# Tuning a minibinder against a bacterial mRNA interferase

The starting design is a 68-residue minibinder with three helices, two of which lie against its target, a bacterial mRNA interferase. Every structure here is a prediction, and every binding outcome is computed from those structures rather than measured.

Target sequence: MAFVVKGSLVWVSLDPARGAEVPKTRPCIIVSRTEANDVSSTVTIVPLSSVTGRAADRLVQPLLSAKDTRLSKDSRALCDQVRSIDKGRIRDTVGVLSPELLGRIDRGLILHLELEGYVTL

Starting binder: ESEELRIFRAAVRKYATNLAEALRKMPLEEAERIYNAWLRWFMREYPEPALQKILREVFREVWEEFKQ

Predicted starting complex, target first:
Amino acid sequence: MAFVVKGSLVWVSLDPARGAEVPKTRPCIIVSRTEANDVSSTVTIVPLSSVTGRAADRLVQPLLSAKDTRLSKDSRALCDQVRSIDKGRIRDTVGVLSPELLGRIDRGLILHLELEGYVTL
Amino acid sequence: ESEELRIFRAAVRKYATNLAEALRKMPLEEAERIYNAWLRWFMREYPEPALQKILREVFREVWEEFKQ
Repeated sequence: MAFVVKGSLVWVSLDPARGAEVPKTRPCIIVSRTEANDVSSTVTIVPLSSVTGRAADRLVQPLLSAKDTRLSKDSRALCDQVRSIDKGRIRDTVGVLSPELLGRIDRGLILHLELEGYVTL
Repeated sequence: ESEELRIFRAAVRKYATNLAEALRKMPLEEAERIYNAWLRWFMREYPEPALQKILREVFREVWEEFKQ
């Protein structure tokens, strides 16, 4: 069982293989509370996508540099694609984001979910 | 130590242990930087001196075990 905390960067299998195809994995950030991650069969993730061309929605898709993620390319955290997954879909762990970087994703989630009026920043 | 502080100490140890294990695949220098950034974050969230002492002690103990 993978050890994850809120802010963990992990490789996740989001699409099952078809026939002889190798299952594809995507990098994702764990955004669910650490205490829940221990006891639940699921975790909540924000998937990352590599940056190509101009960014479309920087407010809910914050940029994470390749250096910060230790991935090969700069990424956007797609807060508008936040979703729950079974923990068994976690294939590998990469690391943990700093509190500052995770904060960028949290702000993207706050904006995506229109929670600004319920939080003090 | 009071029962309340013992409960807090156990929760901090569990969190710090999970954090250190999640950092295992990062280069040690970077992992240590991130681990300490999280310690500083928690010390801001818990300003009471007795709780800050626990945070520093447990994070240090967990990290020394992790490095072995």

On the binder's first helix, Lys14 forms a salt bridge with target Asp38, Tyr15 rests against target Thr34, and Glu21 meets target Phe3. Binder Leu19 and Leu23 both lean on target Val96. In the following loop, Lys25 pairs with target Asp92, while binder Met26 and Pro27 sit against target Arg70, with the methionine also reaching target Gly95.

The second helix sets Glu30 against target Arg70, Ile34 against target Val96 and Ser98, and both Ala37 and Trp41 against target Pro99. Binder Trp38 hydrogen bonds to the backbone of target Leu97 and nestles among target Ser98, Pro99 and Leu102.

Each mutant carries replacements in the binder and is compared with the reference, meaning the best design so far.

## Ala37 to Ser

Computed binding goes down when Ala37 becomes Ser. The alanine lies against target Pro99, and the mutant has no reliable modelled placement on the target. A plausible reading is that a hydroxyl, which needs water or another hydrogen-bond partner, suits the nonpolar proline ring less well than a methyl does. Ala37 stays.

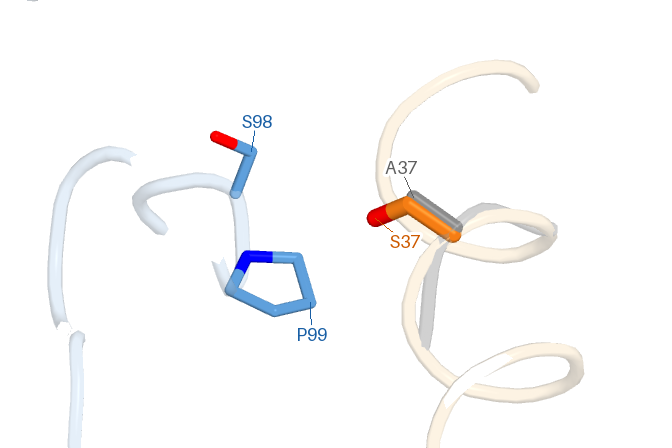
Ala37 to Ser, overlaid on the earlier design's pose, with the old side chain in gray, the new one in orange, and target Ser98 and Pro99 in blue. The close-ups each come from a single predicted structure, whose polar contacts are dashed; the text follows the consensus of the predictions, so the two can differ.

## Asn18 to Arg and Lys25 to Gly

With Asn18 to Arg and Lys25 to Gly, the mutant is expected to be a much weaker binder. Binder Asn18 only grazes target Phe3, Val5 and Asp38, whereas binder Lys25 makes the salt bridge to target Asp92. The mutant's position is too uncertain to read new contacts. Arginine may crowd the interface, and glycine removes a charge and may loosen the loop, but their effects cannot be separated. Neither is kept.

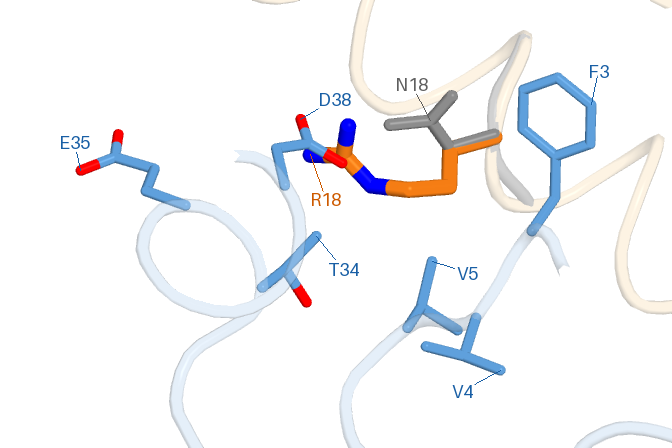
Asn18 to Arg, overlaid on the earlier pose, with target Phe3, Val4, Val5, Thr34, Glu35 and Asp38.

## Asn18 to Ser

Asn18 to Ser is predicted to be beneficial, and this mutant becomes the reference. Serine keeps the light contact with target Phe3 and Val5 but no longer reaches target Asp38. No new interaction explains the gain, though a shorter polar side chain may be easier to accommodate here.

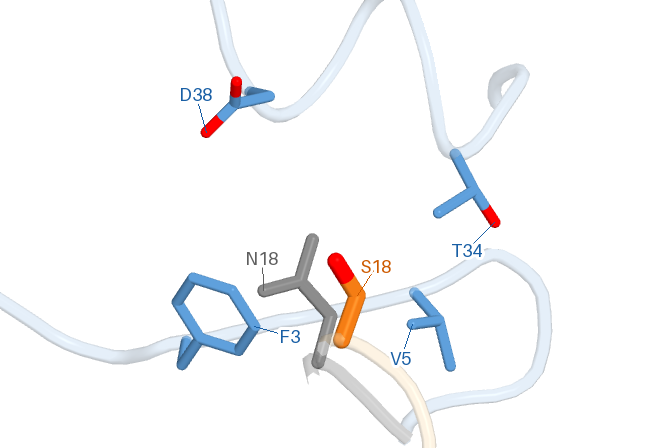
Asn18 to Ser beside target Phe3, Val5, Thr34 and Asp38.

## Trp41 to Tyr

Changing Trp41 to Tyr sends computed binding up. Both side chains reach from the second helix to target Pro99, so the contacts alone do not explain the difference. Aromatic rings often stack well against proline, and tyrosine's smaller ring may fit this one better. Tyr41 joins Ser18 in the reference.

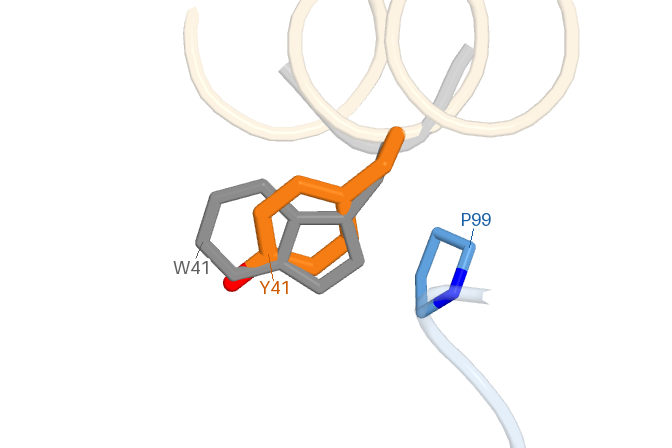
Trp41 to Tyr next to target Pro99.

## Ser18 to Tyr and Glu30 to Asp

Together, Ser18 to Tyr and Glu30 to Asp are predicted to be neutral. In the current reference, the serine just brushes target Val5. Tyrosine makes fuller contact, lying against target Phe3 and Asp38 and hydrogen bonding to the latter. Meanwhile, binder Glu30 has a salt bridge to target Arg70 that aspartate, one carbon shorter, fails to keep. A gain and a loss may be cancelling, and the reference is unchanged.

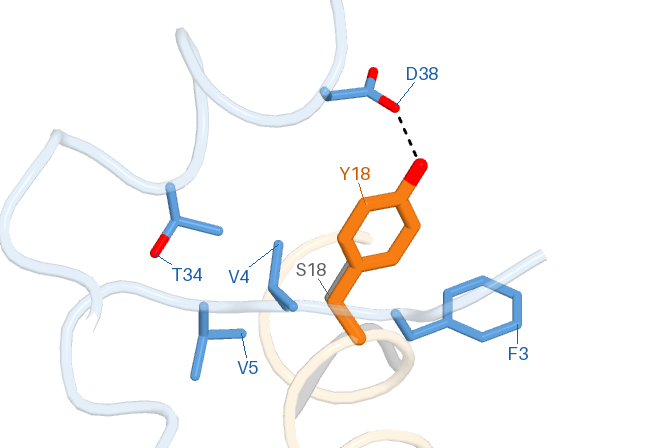
Ser18 to Tyr with target Phe3, Val4, Val5, Thr34 and Asp38.

## Val58 to Thr

Val58 to Thr leaves computed binding about where it was. This position is on the third helix, and neither of these similarly shaped side chains makes a lasting contact with the target. The valine is retained.

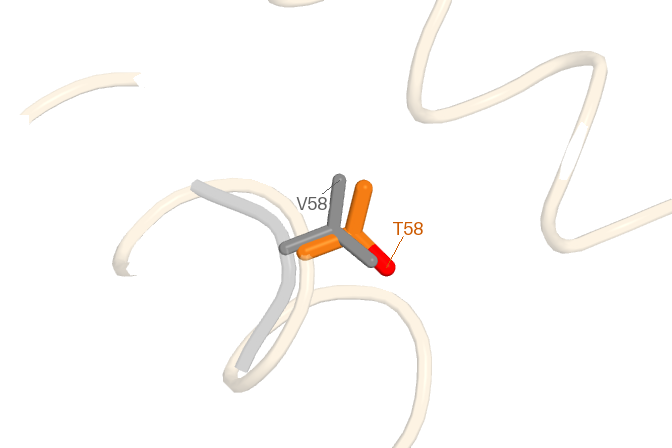
Val58 to Thr, with no target residue near enough to draw.

## Ser18 to Met and Ile34 to His

The combination of Ser18 to Met and Ile34 to His is predicted to be strongly deleterious. In the reference, the serine skims target Val5, and the isoleucine lies against target Val96 and Ser98. The mutant cannot be placed with confidence. Histidine's flat, polar ring may be a poor substitute for a branched hydrocarbon beside valine, but the long methionine could also be responsible. Both are dropped.

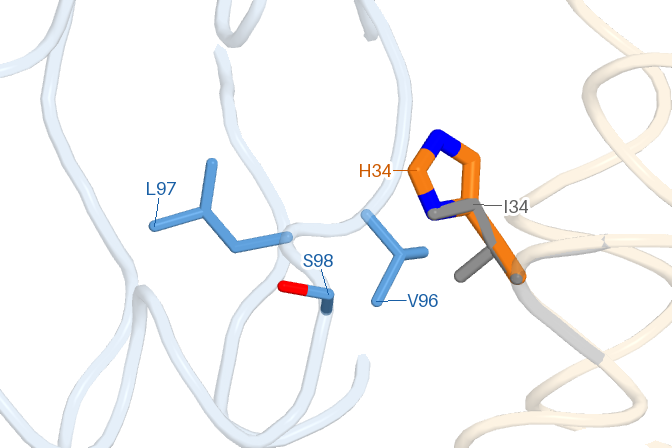
Ile34 to His, superimposed on the earlier pose, with target Val96, Leu97 and Ser98.

## Ala22 to Gly and Glu45 to Lys

The mutant carrying Ala22 to Gly and Glu45 to Lys is expected to be a stronger binder, and both replacements enter the reference. On the first helix, Ala22 rests against target Val5, while glycine instead lightly meets target Thr93, Gly95 and Val96. Binder position 45, on the second helix, has no consistent target contact before or after.

The surrounding interface shifts too. Binder Tyr15 and Leu19 both gain contact with target Val5. In exchange, binder Glu21 loses its packing against target Phe3, binder Glu30 its salt bridge to target Arg70, and binder Ile34 its close contact with target Val96. Glycine usually costs helix stability, but removing a methyl may let this helix settle differently against the target. This mutant alone cannot assign the credit to either replacement.

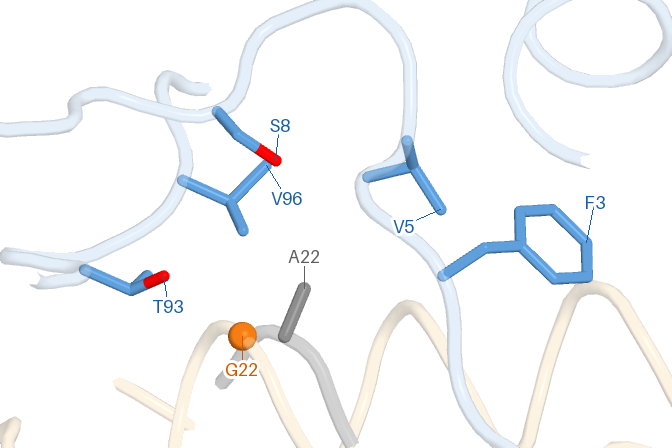
Ala22 to Gly among target Phe3, Val5, Ser8, Thr93 and Val96.

## Ser18 to Ala

Computed binding holds steady with Ser18 to Ala. The serine now sits against target Phe3, and alanine does the same, which suggests that the hydroxyl contributes little in this setting. The reference keeps Ser18.

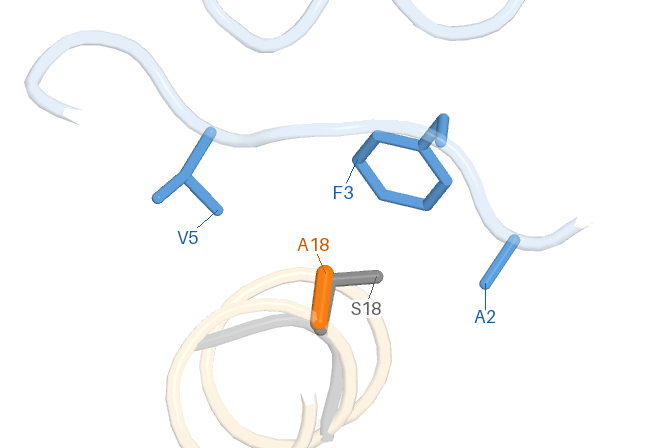
Ser18 to Ala beside target Ala2, Phe3 and Val5.

## Ser18 to Gln and Leu19 to Glu

Pairing Ser18 to Gln with Leu19 to Glu drives computed binding sharply down. In the reference, the serine contacts target Phe3 and the leucine spans target Val5 and Val96. No dependable arrangement emerges for the mutant. Placing a carboxylate between two valines would be costly, since it would shed water without gaining a partner. That is a likely cause, although the larger residue at binder position 18 may contribute. Neither replacement is carried forward.

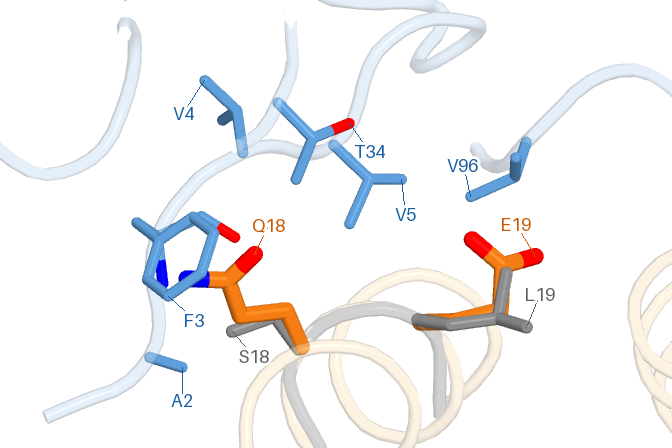
Leu19 to Glu and Ser18 to Gln, overlaid on the earlier pose, with target Ala2, Phe3, Val4, Val5, Thr34 and Val96.

## Glu1 to Met

Glu1 to Met is predicted to be neutral. The binder's first residue has no persistent contact with the target in either form, so the added hydrophobic side chain apparently finds nothing to hold. The reference stands.

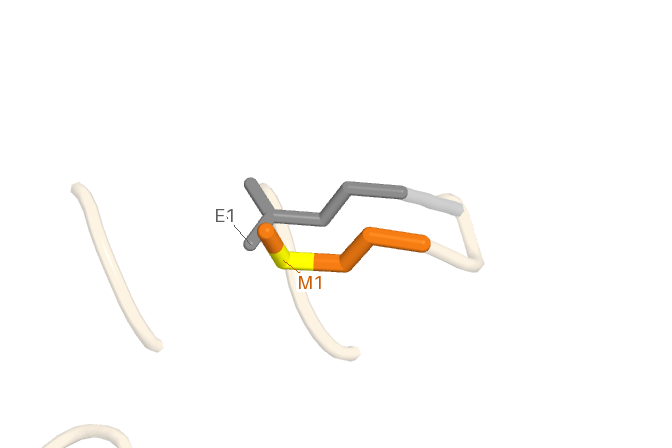
Glu1 to Met, with no target residue close enough to show.

## Ser18 to Val and Tyr41 to Met

A weaker binder is expected from Ser18 to Val with Tyr41 to Met. Valine keeps serine's contact with target Phe3 and adds target Val4 and Val5, while methionine, like tyrosine, lies against target Pro99. Reaching more of the target is evidently no guarantee of improvement. The loss of an aromatic face over the proline may matter, as may valine's branched shape, which helices accommodate poorly. Ser18 and Tyr41 remain in the binder.

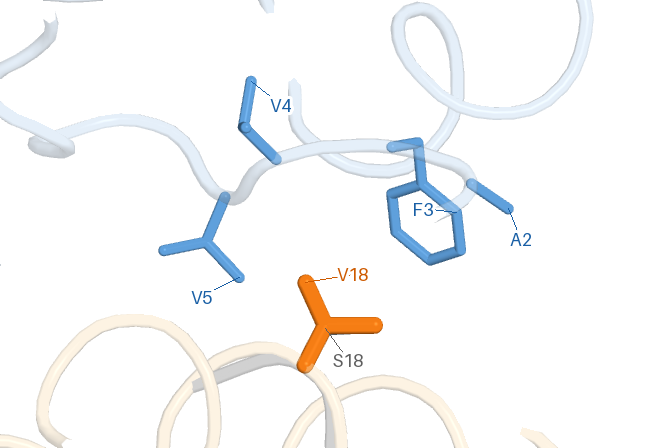
Ser18 to Val with target Ala2, Phe3, Val4 and Val5.

## Leu23 to Ile

With Leu23 to Ile, computed binding is essentially unchanged. Both isomers reach from the first helix to target Val96, and in the mutant binder Ile34 also regains close contact with target Val96 and Ser98. The site seems to accept either hydrophobic shape, and leucine is kept.

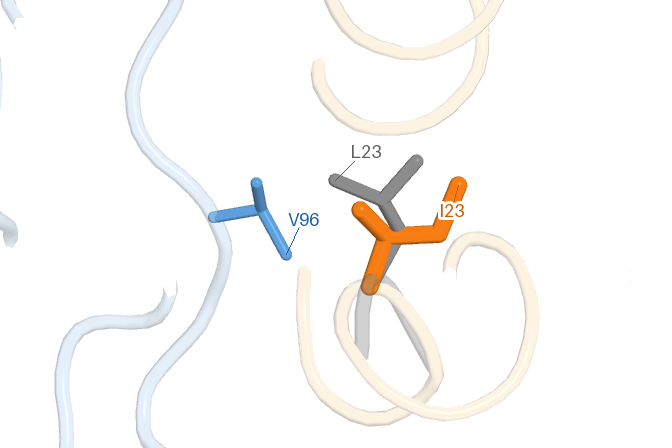
Leu23 to Ile next to target Val96.

## Glu30 to Gln

The Glu30 to Gln mutant is expected to bind about as well as the reference. By this stage the glutamate only brushes target Lys67 and Arg70. Glutamine does likewise and also grazes target Asp68, while binder Leu19 loses its packing against target Val5. With the salt bridge already absent, the negative charge appears dispensable. The replacement is not adopted.

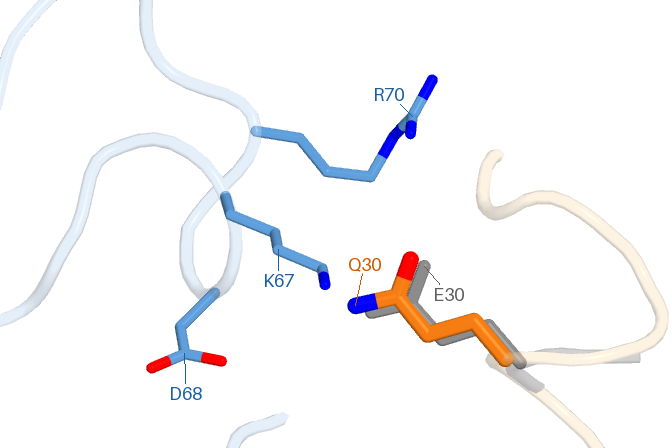
Glu30 to Gln near target Lys67, Asp68 and Arg70.

## Ser18 to Ala and Gly22 to Ala

Ser18 to Ala plus Gly22 to Ala is predicted to be deleterious. Binder position 18 keeps its contact with target Phe3. The restored Ala22 retains glycine's light contacts with target Thr93, Gly95 and Val96 and adds one with target Ser8, and binder Glu30 recovers its salt bridge to target Arg70.

Because Ser18 to Ala alone is neutral on this same reference, the methyl at binder position 22 is the likely cause. This supports the idea that glycine allows a better fit, one worth more than the recovered salt bridge. The reference stays as it is.

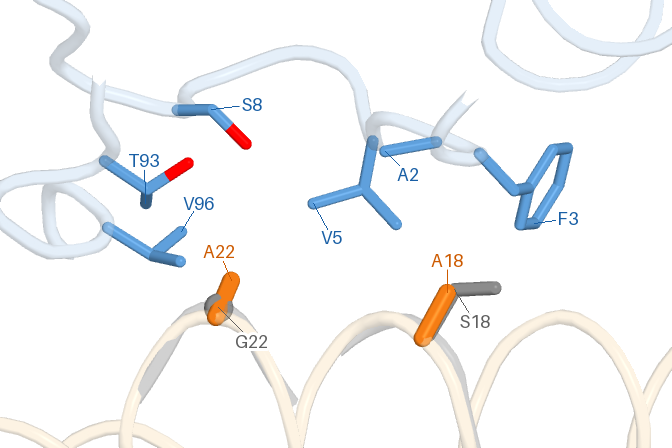
Gly22 to Ala and Ser18 to Ala with target Ala2, Phe3, Val5, Ser8, Thr93 and Val96.

## Lys25 to Arg

Lys25 to Arg has no clear effect on computed binding. The lysine's salt bridge to target Asp92 gives way to glancing contacts with target Arg70, Thr93 and Val94. That pairing therefore seems not to be essential, at least while the loop retains a long, positive side chain. Lysine stays.

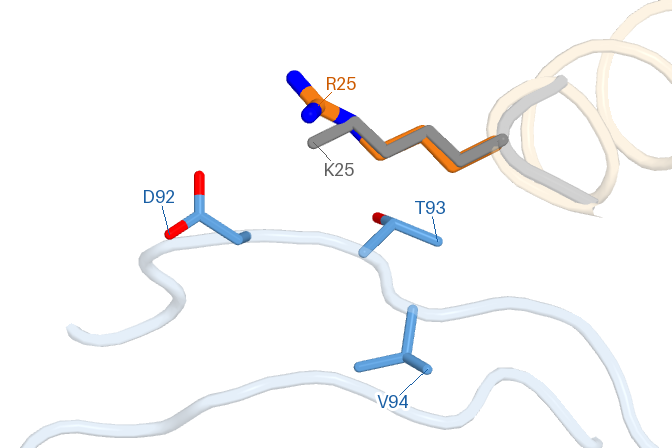
Lys25 to Arg beside target Asp92, Thr93 and Val94.

## Ile34 to Thr

The prediction for Ile34 to Thr is neutral. In this reference the isoleucine only skims target Val96, Leu97 and Ser98, and threonine does the same. Such a loosely engaged position can apparently take a smaller, more polar side chain with similar branching. The reference keeps Ile34.

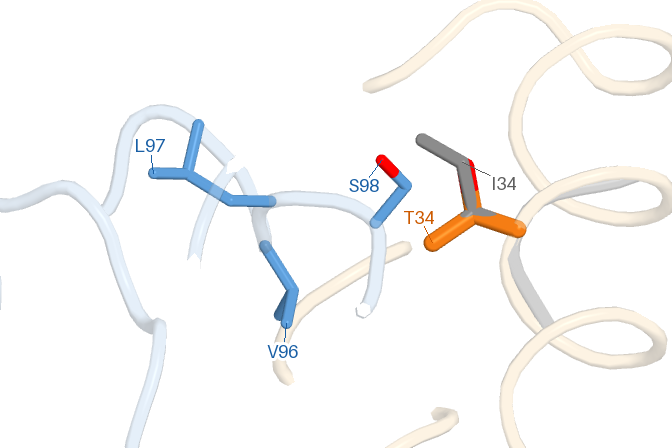
Ile34 to Thr alongside target Val96, Leu97 and Ser98.

## The final design

The best design carries Asn18 to Ser, Ala22 to Gly, Trp41 to Tyr and Glu45 to Lys. It is expected to be a much stronger binder than the starting design, and its interface is modelled with confidence.

Final binder: ESEELRIFRAAVRKYATSLAEGLRKMPLEEAERIYNAWLRYFMRKYPEPALQKILREVFREVWEEFKQ

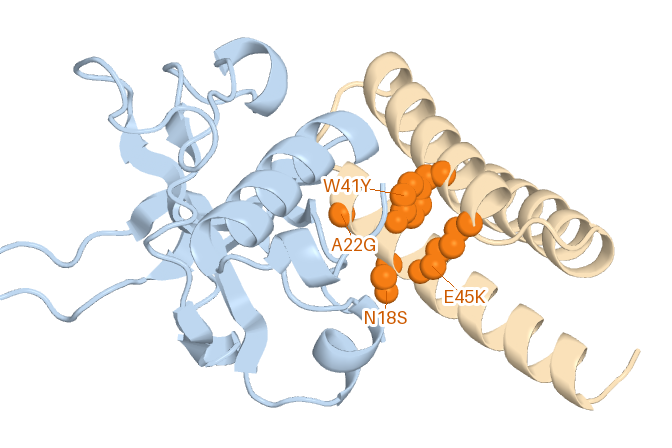
The whole final complex, with the target in pale blue, the binder in pale orange, and side chains that differ from the start as orange spheres.

## What this target wants from a binder

The predictions favor an interface built on two largely nonpolar patches. At the first, binder Tyr15, Leu19 and Leu23 between them cover target Val5 and Val96. Binder position 23 takes leucine or isoleucine, and position 22 does better with glycine than alanine. Serine or alanine suits binder position 18. Larger replacements there appear only alongside other changes, and the tyrosine mutant is neutral, so bulk is not ruled out.

The second patch centers on target Pro99. Here the predictions favor alanine over serine at binder position 37 and tyrosine over tryptophan at position 41. Binder Trp38 supplies both packing and a hydrogen bond to the target backbone, although no mutant tests it.

Around these patches, binder Lys14 pairs with target Asp38 and binder Met26 and Pro27 meet target Arg70, all likewise untested. The salt bridges from binder positions 25 and 30 seem negotiable. The predictions argue most directly against a hydroxyl at binder position 37 and a methyl at position 22. They also suggest caution with glutamate at binder position 19, glycine at 25 and histidine at 34, each of which accompanies a large drop in computed binding when paired with a long side chain at position 18.